# A minibinder against a WXG100 family protein

The target was a WXG100 family type VII secretion target from Gammaproteobacteria, and the sequence used may represent a single domain. Its binding site was a mostly helical surface on which acidic side chains surrounded a strip of aromatic and aliphatic ones.

Target sequence: MNKLNNITLTEYDFRQLNLMKETLGAYVENKIPLNVLIDRLRDLLDCLQDVNNEWKEQFYEHWLSLEQVYAVALDRNEPQSQYESYINDSVKGMDSLLGL

The starting design, a 94-residue minibinder, met this site with its first two helices and the adjoining loops.

Starting sequence: SKSEKKRKKKALKAYRKNKKHIRKVIKRVKKLKKSGASRRIALRILFRGIFSKGFTEFLLLELDNLPDDDFDKEIDNLEKIIEKKAEEYEKELN

This is the structural model for those sequences.
């Protein structure tokens, strides 16, 4: 069940969620790099006003996993591709929460 | 100052609203340190995982100047440090 379908959305929050969908899609299409995805999603997520906290917490868990993988790969001077399964799991979780 | 007081009020409100999330971030940071993550990575995850910019700046000031052995000790007590600071802000705003 898509938890977002059970939430009354303001017009503002609806637009913010659509921007999050577009940003995630741009990453999947290789139009933006991972660090840009992470930063933009954080900014958009922080702007949501009336989305319930349970949904936001679930989304932040995926976002934080993505940030952690990116940061660890950079610190160890390892290619991003070495962590691709973890990145894909987080993207899939975010995709599901956004109802894609 | 009036600006400083406003910042502290905003930070306290953000802490109270997001306490559960802040605990989850701290738990992740503790796991990272246990697995051998560097101080730099631990601080990055801590500061980027916590929403309040003012609260993040406070944590940076308290943690940034510690030797590595004191940093590991402070990570274990991080929830207590944050709670103590929230209480200090509460007293200052009353």
């Amino acid at each position: 069940m898509n938890k977002l379908n059970n939430i009354t959305l303001t017009e503002y929050d609806f637009r913010q969620l659509n921007l999050m969908k577009e940003t995630l899609g741009a990453y999947v299409e290789n139009k933006i790099p991972l660090n840009v995805l992470i930063d933009r999603l954080r900014d958009l997520l922080d702007c949501l006003q009336d989305v319930n906290n349970e949904w936001k917490e679930q989304f932040y868990e995926h976002w934080l996993s993505l940030e952690q993988v990116y940061a660890v790969a950079l610190d160890r001077n390892e290619p991003q591709s070495q962590y691709e399964s973890y990145i894909n799991d987080s993207v899939k979780g975010m995709d599901s929460l956004l109802g894609l | 100052s009036k600006s400083e007081k406003k910042r502290k009020k905003k930070a306290l409100k953000a802490y109270r609203k997001n306490k559960k999330h802040i605990r989850k971030v701290i738990k992740r940071v503790k796991k990272l340190k246990k697995s051998g993550a560097s101080r730099r990575i631990a601080l990055r995850i801590l500061f980027r995982g916590i929403f309040s910019k003012g609260f993040t700046e406070f944590l940076l000031l308290e943690l940034d100047n510690l030797p590595d052995d004191d940093f590991d000790k402070e990570i274990d007590n991080l929830e207590k440090i944050i709670e103590k600071k929230a209480e200090e802000y509460e007293k200052e705003l009353n």

Each candidate was made by substitution in the working design, meaning the best design up to that point, and was compared with it. All structures and judgments of binding were predicted computationally, and none was measured.

## The two contacting helices and the acidic rim

The first candidate changed binder Val25 to Ala in helix 1 and Ile41 to Phe in helix 2. Val25 had grazed target Leu64, while Ile41 had rested against target Ala71 and Asp75. The predicted effect was negative, and no reliable complex emerged. A phenyl ring may have been too bulky at position 41, although its effect could not be separated from that of shortening Val25.

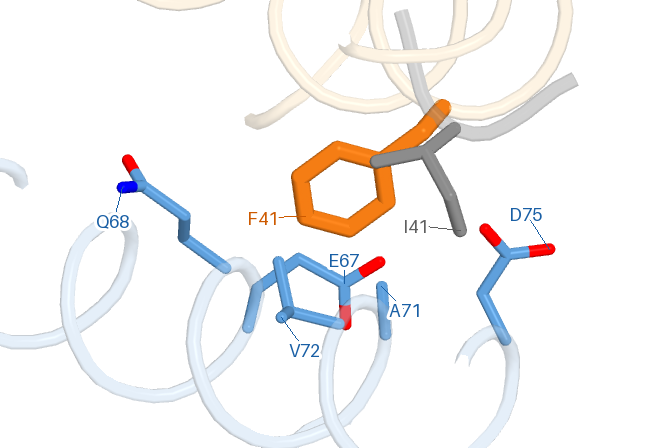
Binder Ile41 to Phe, overlaid on the earlier design's pose near target Ala71, Val72 and Asp75, with the old side chain gray, the new one orange and target residues blue. These views use one predicted model apiece and draw its polar contacts as dashes; the description keeps to bonds found in a majority of the models.

Binder Arg40 to Lys was paired with Arg48 to Val, both in helix 2. Arg40 had formed a salt bridge with target Asp75. Arg48 had bridged target Asp39 and Glu67, lain against Trp63 and made a backbone hydrogen bond with Arg42. By the model, this candidate was less likely to bind, and its placement was uncertain. Valine cannot pair with carboxylates, which offered a plausible explanation, though Lys40 may have contributed.

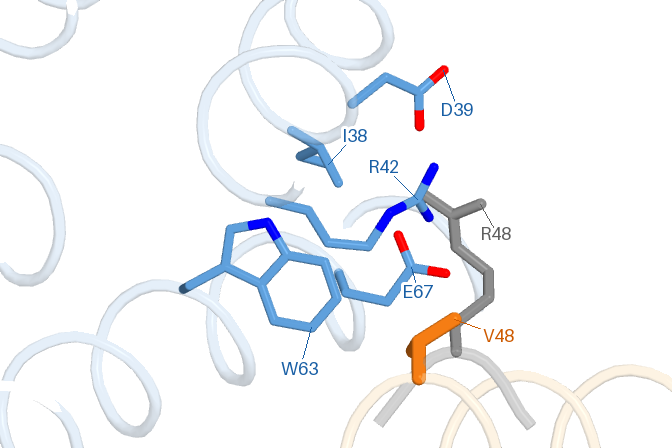
Binder Arg48 to Val, with target Asp39, Arg42, Trp63 and Glu67.

In helix 1, binder Arg28 to Ala was tested alone. The arginine had engaged target Glu61 through both a salt bridge and a hydrogen bond to its backbone, leaned on Leu64, and hydrogen-bonded to Ser65 and Gln68. The substitution had a negative predicted effect and left no dependable binding geometry. Alanine presumably lacked the reach and polar groups needed to tie these target residues to the binder.

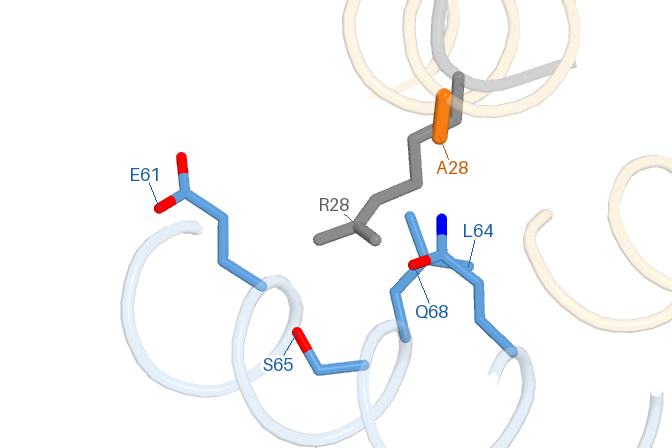
Binder Arg28 to Ala, facing target Glu61, Leu64, Ser65 and Gln68.

Earlier in the same helix, binder Lys20 to Asn was combined with His21 to Leu. Lys20 had only brushed target Glu57, and His21 had sat against target Tyr60. The model found this candidate more likely to bind, and it became the working design. Both new residues kept their predecessors' contacts. Elsewhere, binder Val25 settled onto target Leu64, and binder Arg28 lost its hydrogen bond to the backbone of target Glu61. Leucine may have been a better nonpolar partner for the tyrosine ring, but neither substitution was tested separately.

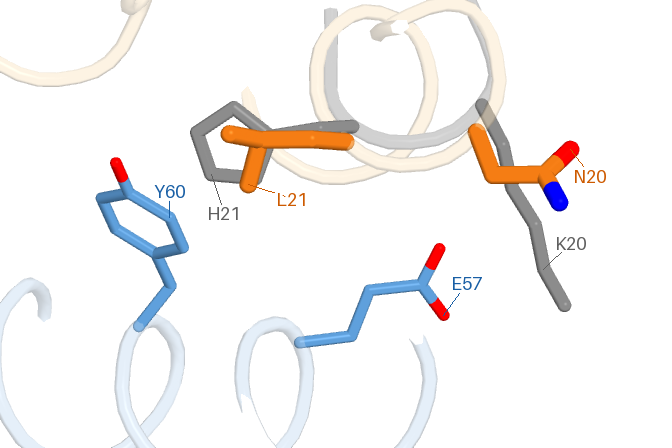
Binder His21 to Leu and Lys20 to Asn, beside target Glu57 and Tyr60.

The next candidate carried binder Arg28 to Gln and, at the end of helix 2, Gly49 to Glu. Arg28 had still contacted target Glu61, Leu64 and Gln68, whereas Gly49 had lain just within reach of target Arg42, Trp63 and Leu64. The predicted effect was strongly negative, with no trustworthy arrangement of the chains. Glutamine lacked the charge for a salt bridge, and glutamate added bulk and negative charge near an acidic surface. Either could have been responsible.

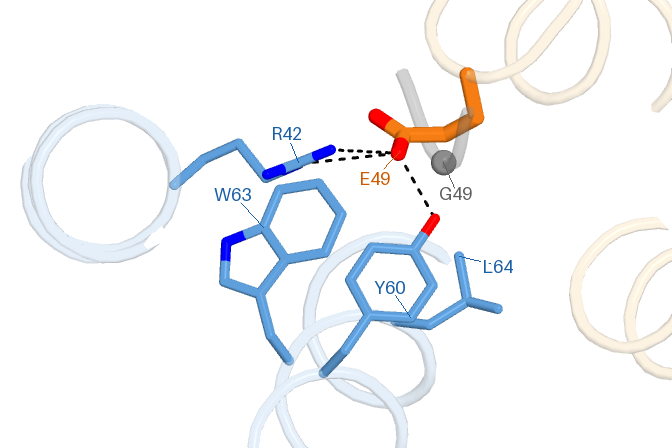
Binder Gly49 to Glu, among target Arg42, Tyr60, Trp63 and Leu64.

Binder Arg48 to Lys was introduced with Ile50 to Leu in the following loop. Arg48 had held target Asp39 and Glu67 in salt bridges and made a backbone hydrogen bond with target Arg42, which Ile50 touched only lightly. Binding became less likely, by the model, and the new contacts could not be assigned. Lysine kept the charge but may have spanned the acids less well than the broad guanidinium group of arginine. A cost from Leu50 was also possible.

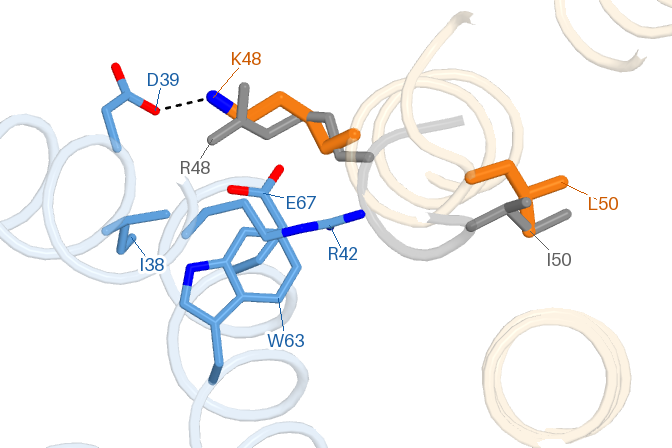
Binder Arg48 to Lys and Ile50 to Leu, with target Asp39, Arg42, Trp63 and Glu67.

Another candidate combined binder Lys24 to Arg with Leu32 to Ala, both in helix 1. Lys24 had formed a salt bridge with target Glu57, and Leu32 had rested on target Gln68. This pair was much less likely to bind, by the model, which could not place the binder with confidence. Because position 24 stayed positive, lost packing at position 32 was the simpler explanation, but the larger arginine could not be excluded.

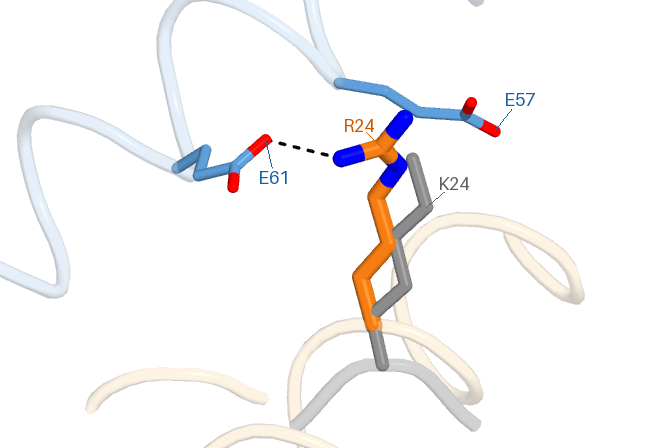
Binder Lys24 to Arg, near target Glu57 and Glu61.

Binder Arg48 to Asp altered only the residue that had paired with target Asp39 and Glu67 and hydrogen-bonded with target Arg42. The predicted effect was large and negative, and no credible complex was obtained. This isolated position 48 as a sensitive site. A short acidic side chain probably both forfeited the salt bridges and repelled its former partners.

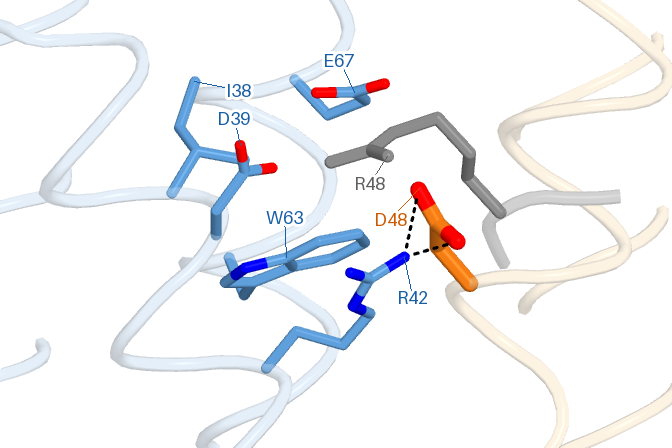
Binder Arg48 to Asp, with target Ile38, Asp39, Arg42, Trp63 and Glu67.

Binder Arg48 to Glu was then coupled with Gly49 to Tyr, replacing the partner of target Asp39 and Glu67 and the glycine that skirted target Arg42, Trp63 and Leu64. The model judged binding far less likely and gave no settled orientation. Charge repulsion again fitted the result, and a tyrosine in the space beside glycine may have added crowding.

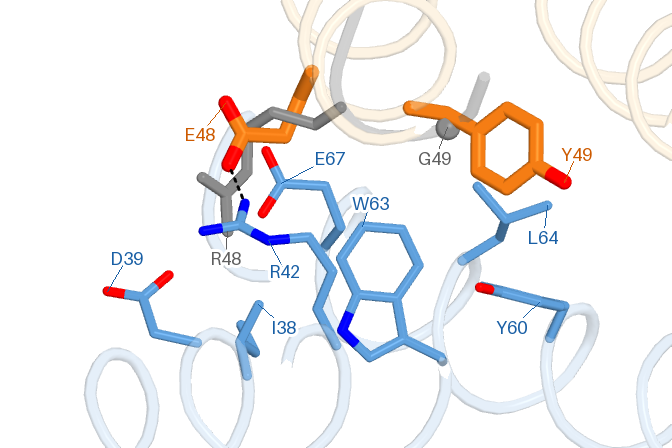
Binder Arg48 to Glu and Gly49 to Tyr, with target Asp39, Arg42, Tyr60, Trp63, Leu64 and Glu67.

## The surface around target Gln68 and Ala71

Binder Ile41 to Val removed one carbon from the helix 2 side chain that had lain against target Ala71 and Asp75. The predicted effect was positive, and the substitution was carried forward. Val41 retained those contacts and added target Val72, while binder Lys24 exchanged its salt bridge with target Glu57 for simple packing. The smaller branched side chain may have let the helices fit together more closely.

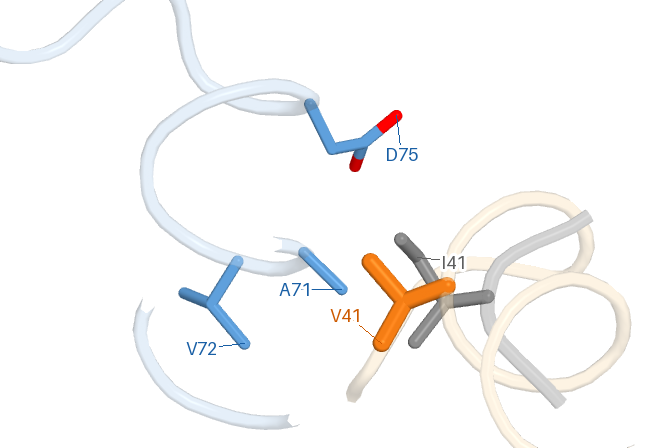
Binder Ile41 to Val, against target Ala71, Val72 and Asp75.

Binder Leu32 to Trp replaced the helix 1 residue that had covered target Gln68. By the model, the candidate was far less likely to bind, and its interface could not be defined. The rigid indole ring probably needed more room than this position offered.

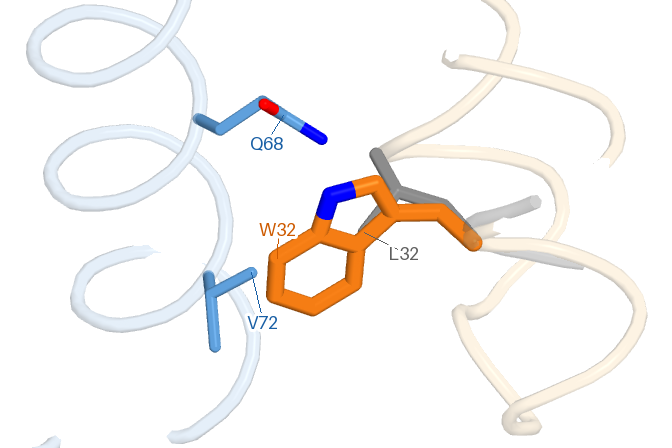
Binder Leu32 to Trp, beside target Gln68 and Val72.

In helix 2, binder Arg44 to Ile replaced a side chain that had formed a salt bridge with target Glu67 and stretched along Tyr70 and Ala71. The predicted effect was negative. Ile44 contacted target Ala71 and Leu74, and the rest of the interface shifted. Binder Leu21 reached target Arg42, and binder Lys24 met target Tyr60 and regained its bridge to Glu57. However, binder Asn20, Val25 and Ile45 lost interactions with target Glu57, Leu64 and Gln68, respectively. The new contacts apparently did not compensate for these losses and the missing charge pair at position 44.

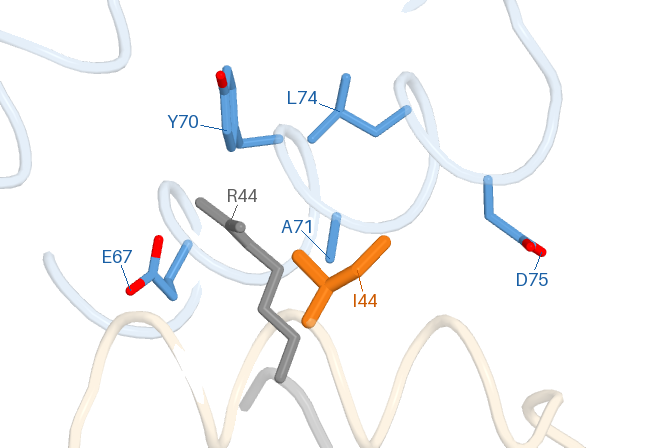
Binder Arg44 to Ile, with target Glu67, Tyr70, Ala71 and Leu74.

Binder Leu32 to Tyr returned to the leucine resting on target Gln68. Binding was much less likely, by the model, and no reliable docking was found. Together with the tryptophan result and the paired alanine result, this suggested that the position suited a medium-sized aliphatic side chain.

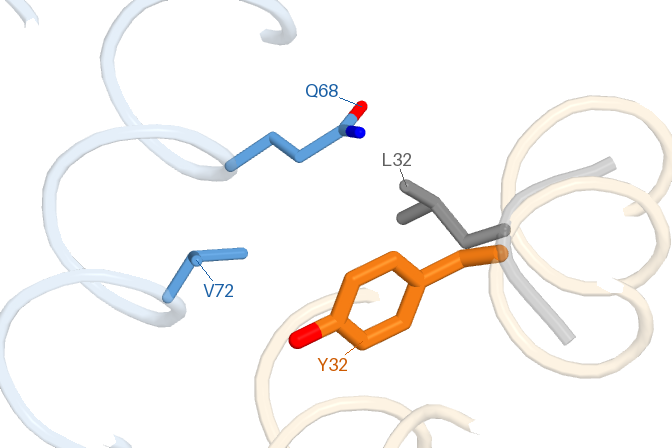
Binder Leu32 to Tyr, beside target Gln68 and Val72.

Binder Ile45 to Phe changed a helix 2 residue that had also abutted target Gln68. The predicted effect was strongly negative. Phe45 touched target Leu64, Glu67 and Gln68, but binder Val41 lost contact with target Val72. The ring may have wedged the helices apart, although the contacts alone did not explain so large a decline. Touching more of the target did not in itself improve the prediction.

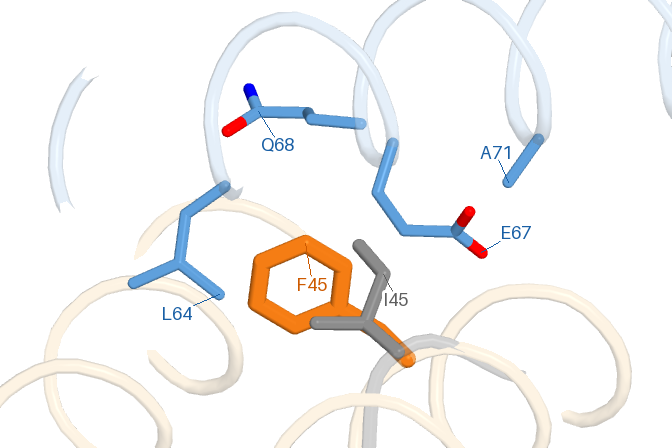
Binder Ile45 to Phe, with target Leu64, Glu67, Gln68 and Ala71.

## Along the target helix from Glu57 to Asp75

In helix 1, binder Val25 to Leu lengthened a side chain that had rested against target Leu64. The model rated this candidate more likely to bind, so it replaced the working design. Leu25 lay against target Tyr60 instead. In addition, binder Ile45 reached target Ala71, binder Ile50 made a backbone hydrogen bond with target Arg42, and binder Phe51 met target Tyr60. The extra reach may have completed a nonpolar cluster around the tyrosine and helped to seat the loop after helix 2.

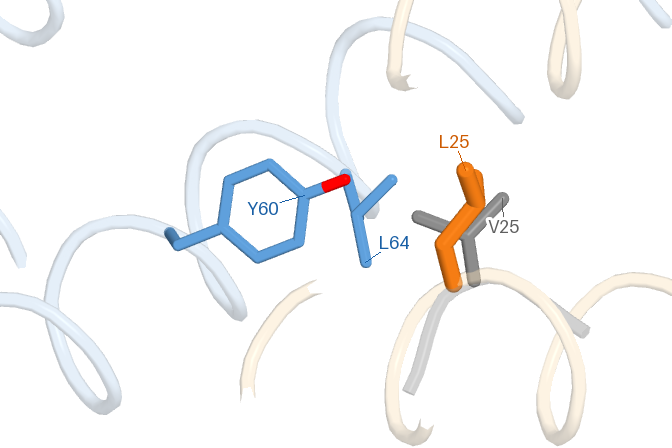
Binder Val25 to Leu, near target Tyr60 and Leu64.

Binder Leu25 to Ile and Ile45 to Leu together changed side-chain branching while preserving size. Leu25 had contacted target Tyr60, and Ile45 had contacted target Gln68 and Ala71. A large negative effect was predicted. Ile25 lay on target Leu64, as valine had, and Leu45 lay on target Glu67 and Gln68. Binder Asn20 lost its hydrogen bond to target Glu57, while binder Lys24 traded its packing against target Glu57 and Glu61 for a salt bridge with Glu57. Shape therefore seemed to matter beyond hydrophobicity, at one position or both.

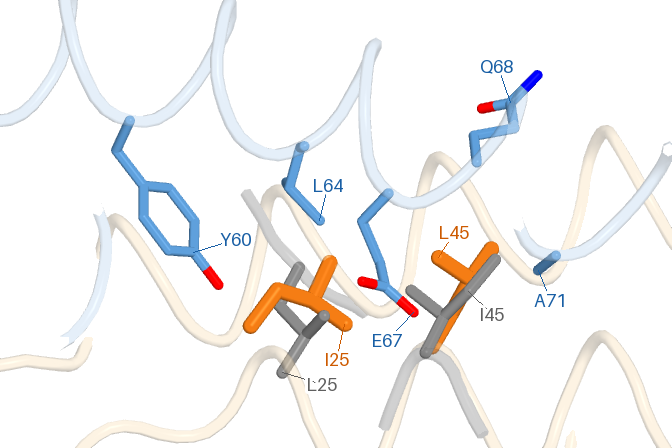
Binder Ile45 to Leu and Leu25 to Ile, with target Tyr60, Leu64, Glu67, Gln68 and Ala71.

Binder Val41 to His placed an imidazole where valine had nestled against target Ala71, Val72 and Asp75. This made binding far less likely, by the model, and left the binder's position unresolved. A larger, more polar ring probably fitted this patch poorly, consistent with the earlier phenylalanine candidate and the preference for valine over isoleucine.

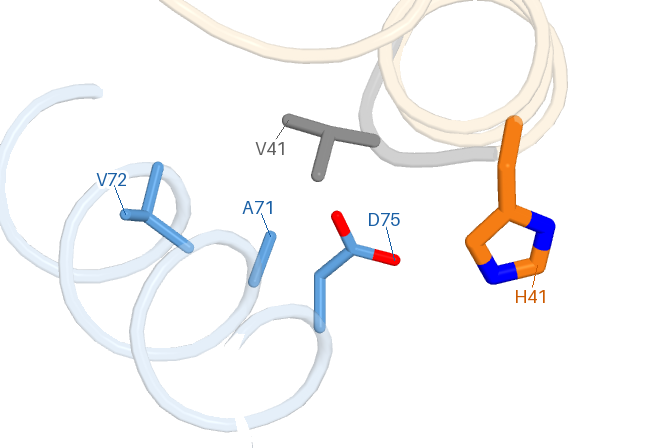
Binder Val41 to His, overlaid on the earlier design's pose near target Ala71, Val72 and Asp75.

Binder Ala14 to Ser was combined with Lys24 to Ser in helix 1. Ala14 had made no consistent contact with the target, whereas Lys24 had lain along target Glu57 and Glu61 and formed a salt bridge with the latter. The predicted effect was positive, and both substitutions were retained. Ser14 likewise had no regular partner, and Ser24 hydrogen-bonded to target Glu61. A short polar side chain may have engaged the glutamate with less crowding or loss of flexibility than lysine, though an indirect contribution from Ser14 remained possible.

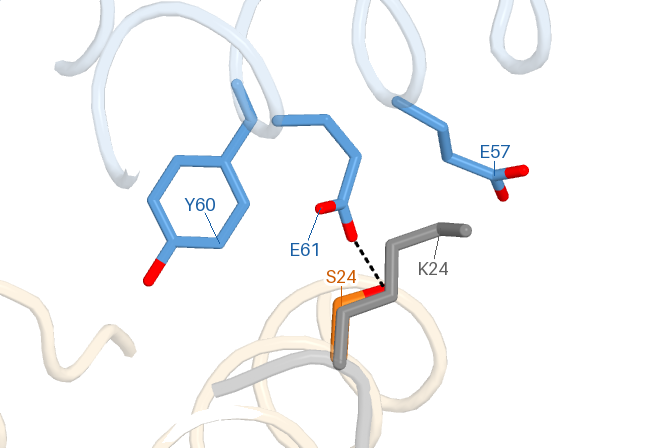
Binder Lys24 to Ser, with target Glu57, Tyr60 and Glu61.

## The interface as a whole

That candidate was the best design overall and, by the model, was far more likely to bind than the starting design. It carried Ala14 to Ser, Lys20 to Asn, His21 to Leu, Lys24 to Ser, Val25 to Leu and Ile41 to Val, and its interface was predicted with confidence.

Final sequence: SKSEKKRKKKALKSYRKNKNLIRSLIKRVKKLKKSGASRRVALRILFRGIFSKGFTEFLLLELDNLPDDDFDKEIDNLEKIIEKKAEEYEKELN

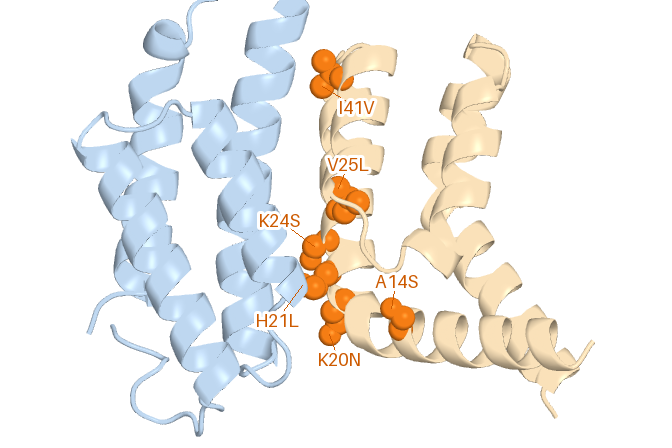
The whole final complex, with the target pale blue, the binder pale orange and side chains that differ from the start shown as orange spheres.

The predictions favored arginines at binder positions 28, 44 and 48, which paired with target Glu61, with Glu67, and with Asp39 and Glu67, respectively. Alongside them, the predictions favored closely fitted aliphatic residues: binder Leu21 and Leu25 on target Tyr60, binder Leu32 and Ile45 on target Gln68, and a compact binder Val41 on target Ala71, Val72 and Asp75. Small polar residues at binder positions 20 and 24 supplied hydrogen bonds to target Glu57 and Glu61, although each arrived with another substitution. Binder Gly49, Ile50 and Phe51 completed the interface around target Arg42 and Tyr60.

Single substitutions argued against replacing those arginines with nonpolar or acidic residues, as far as these were tried, and against aromatic rings at binder positions 32, 41 and 45. Paired substitutions argued less firmly against lysine at position 48, a large side chain at 49, alanine at 25 or 32, and altered branching at 25 and 45. Overall, the predictions favored a binder that met the target's acids with arginine and matched the helical surface between them with aliphatic side chains of suitable size and shape.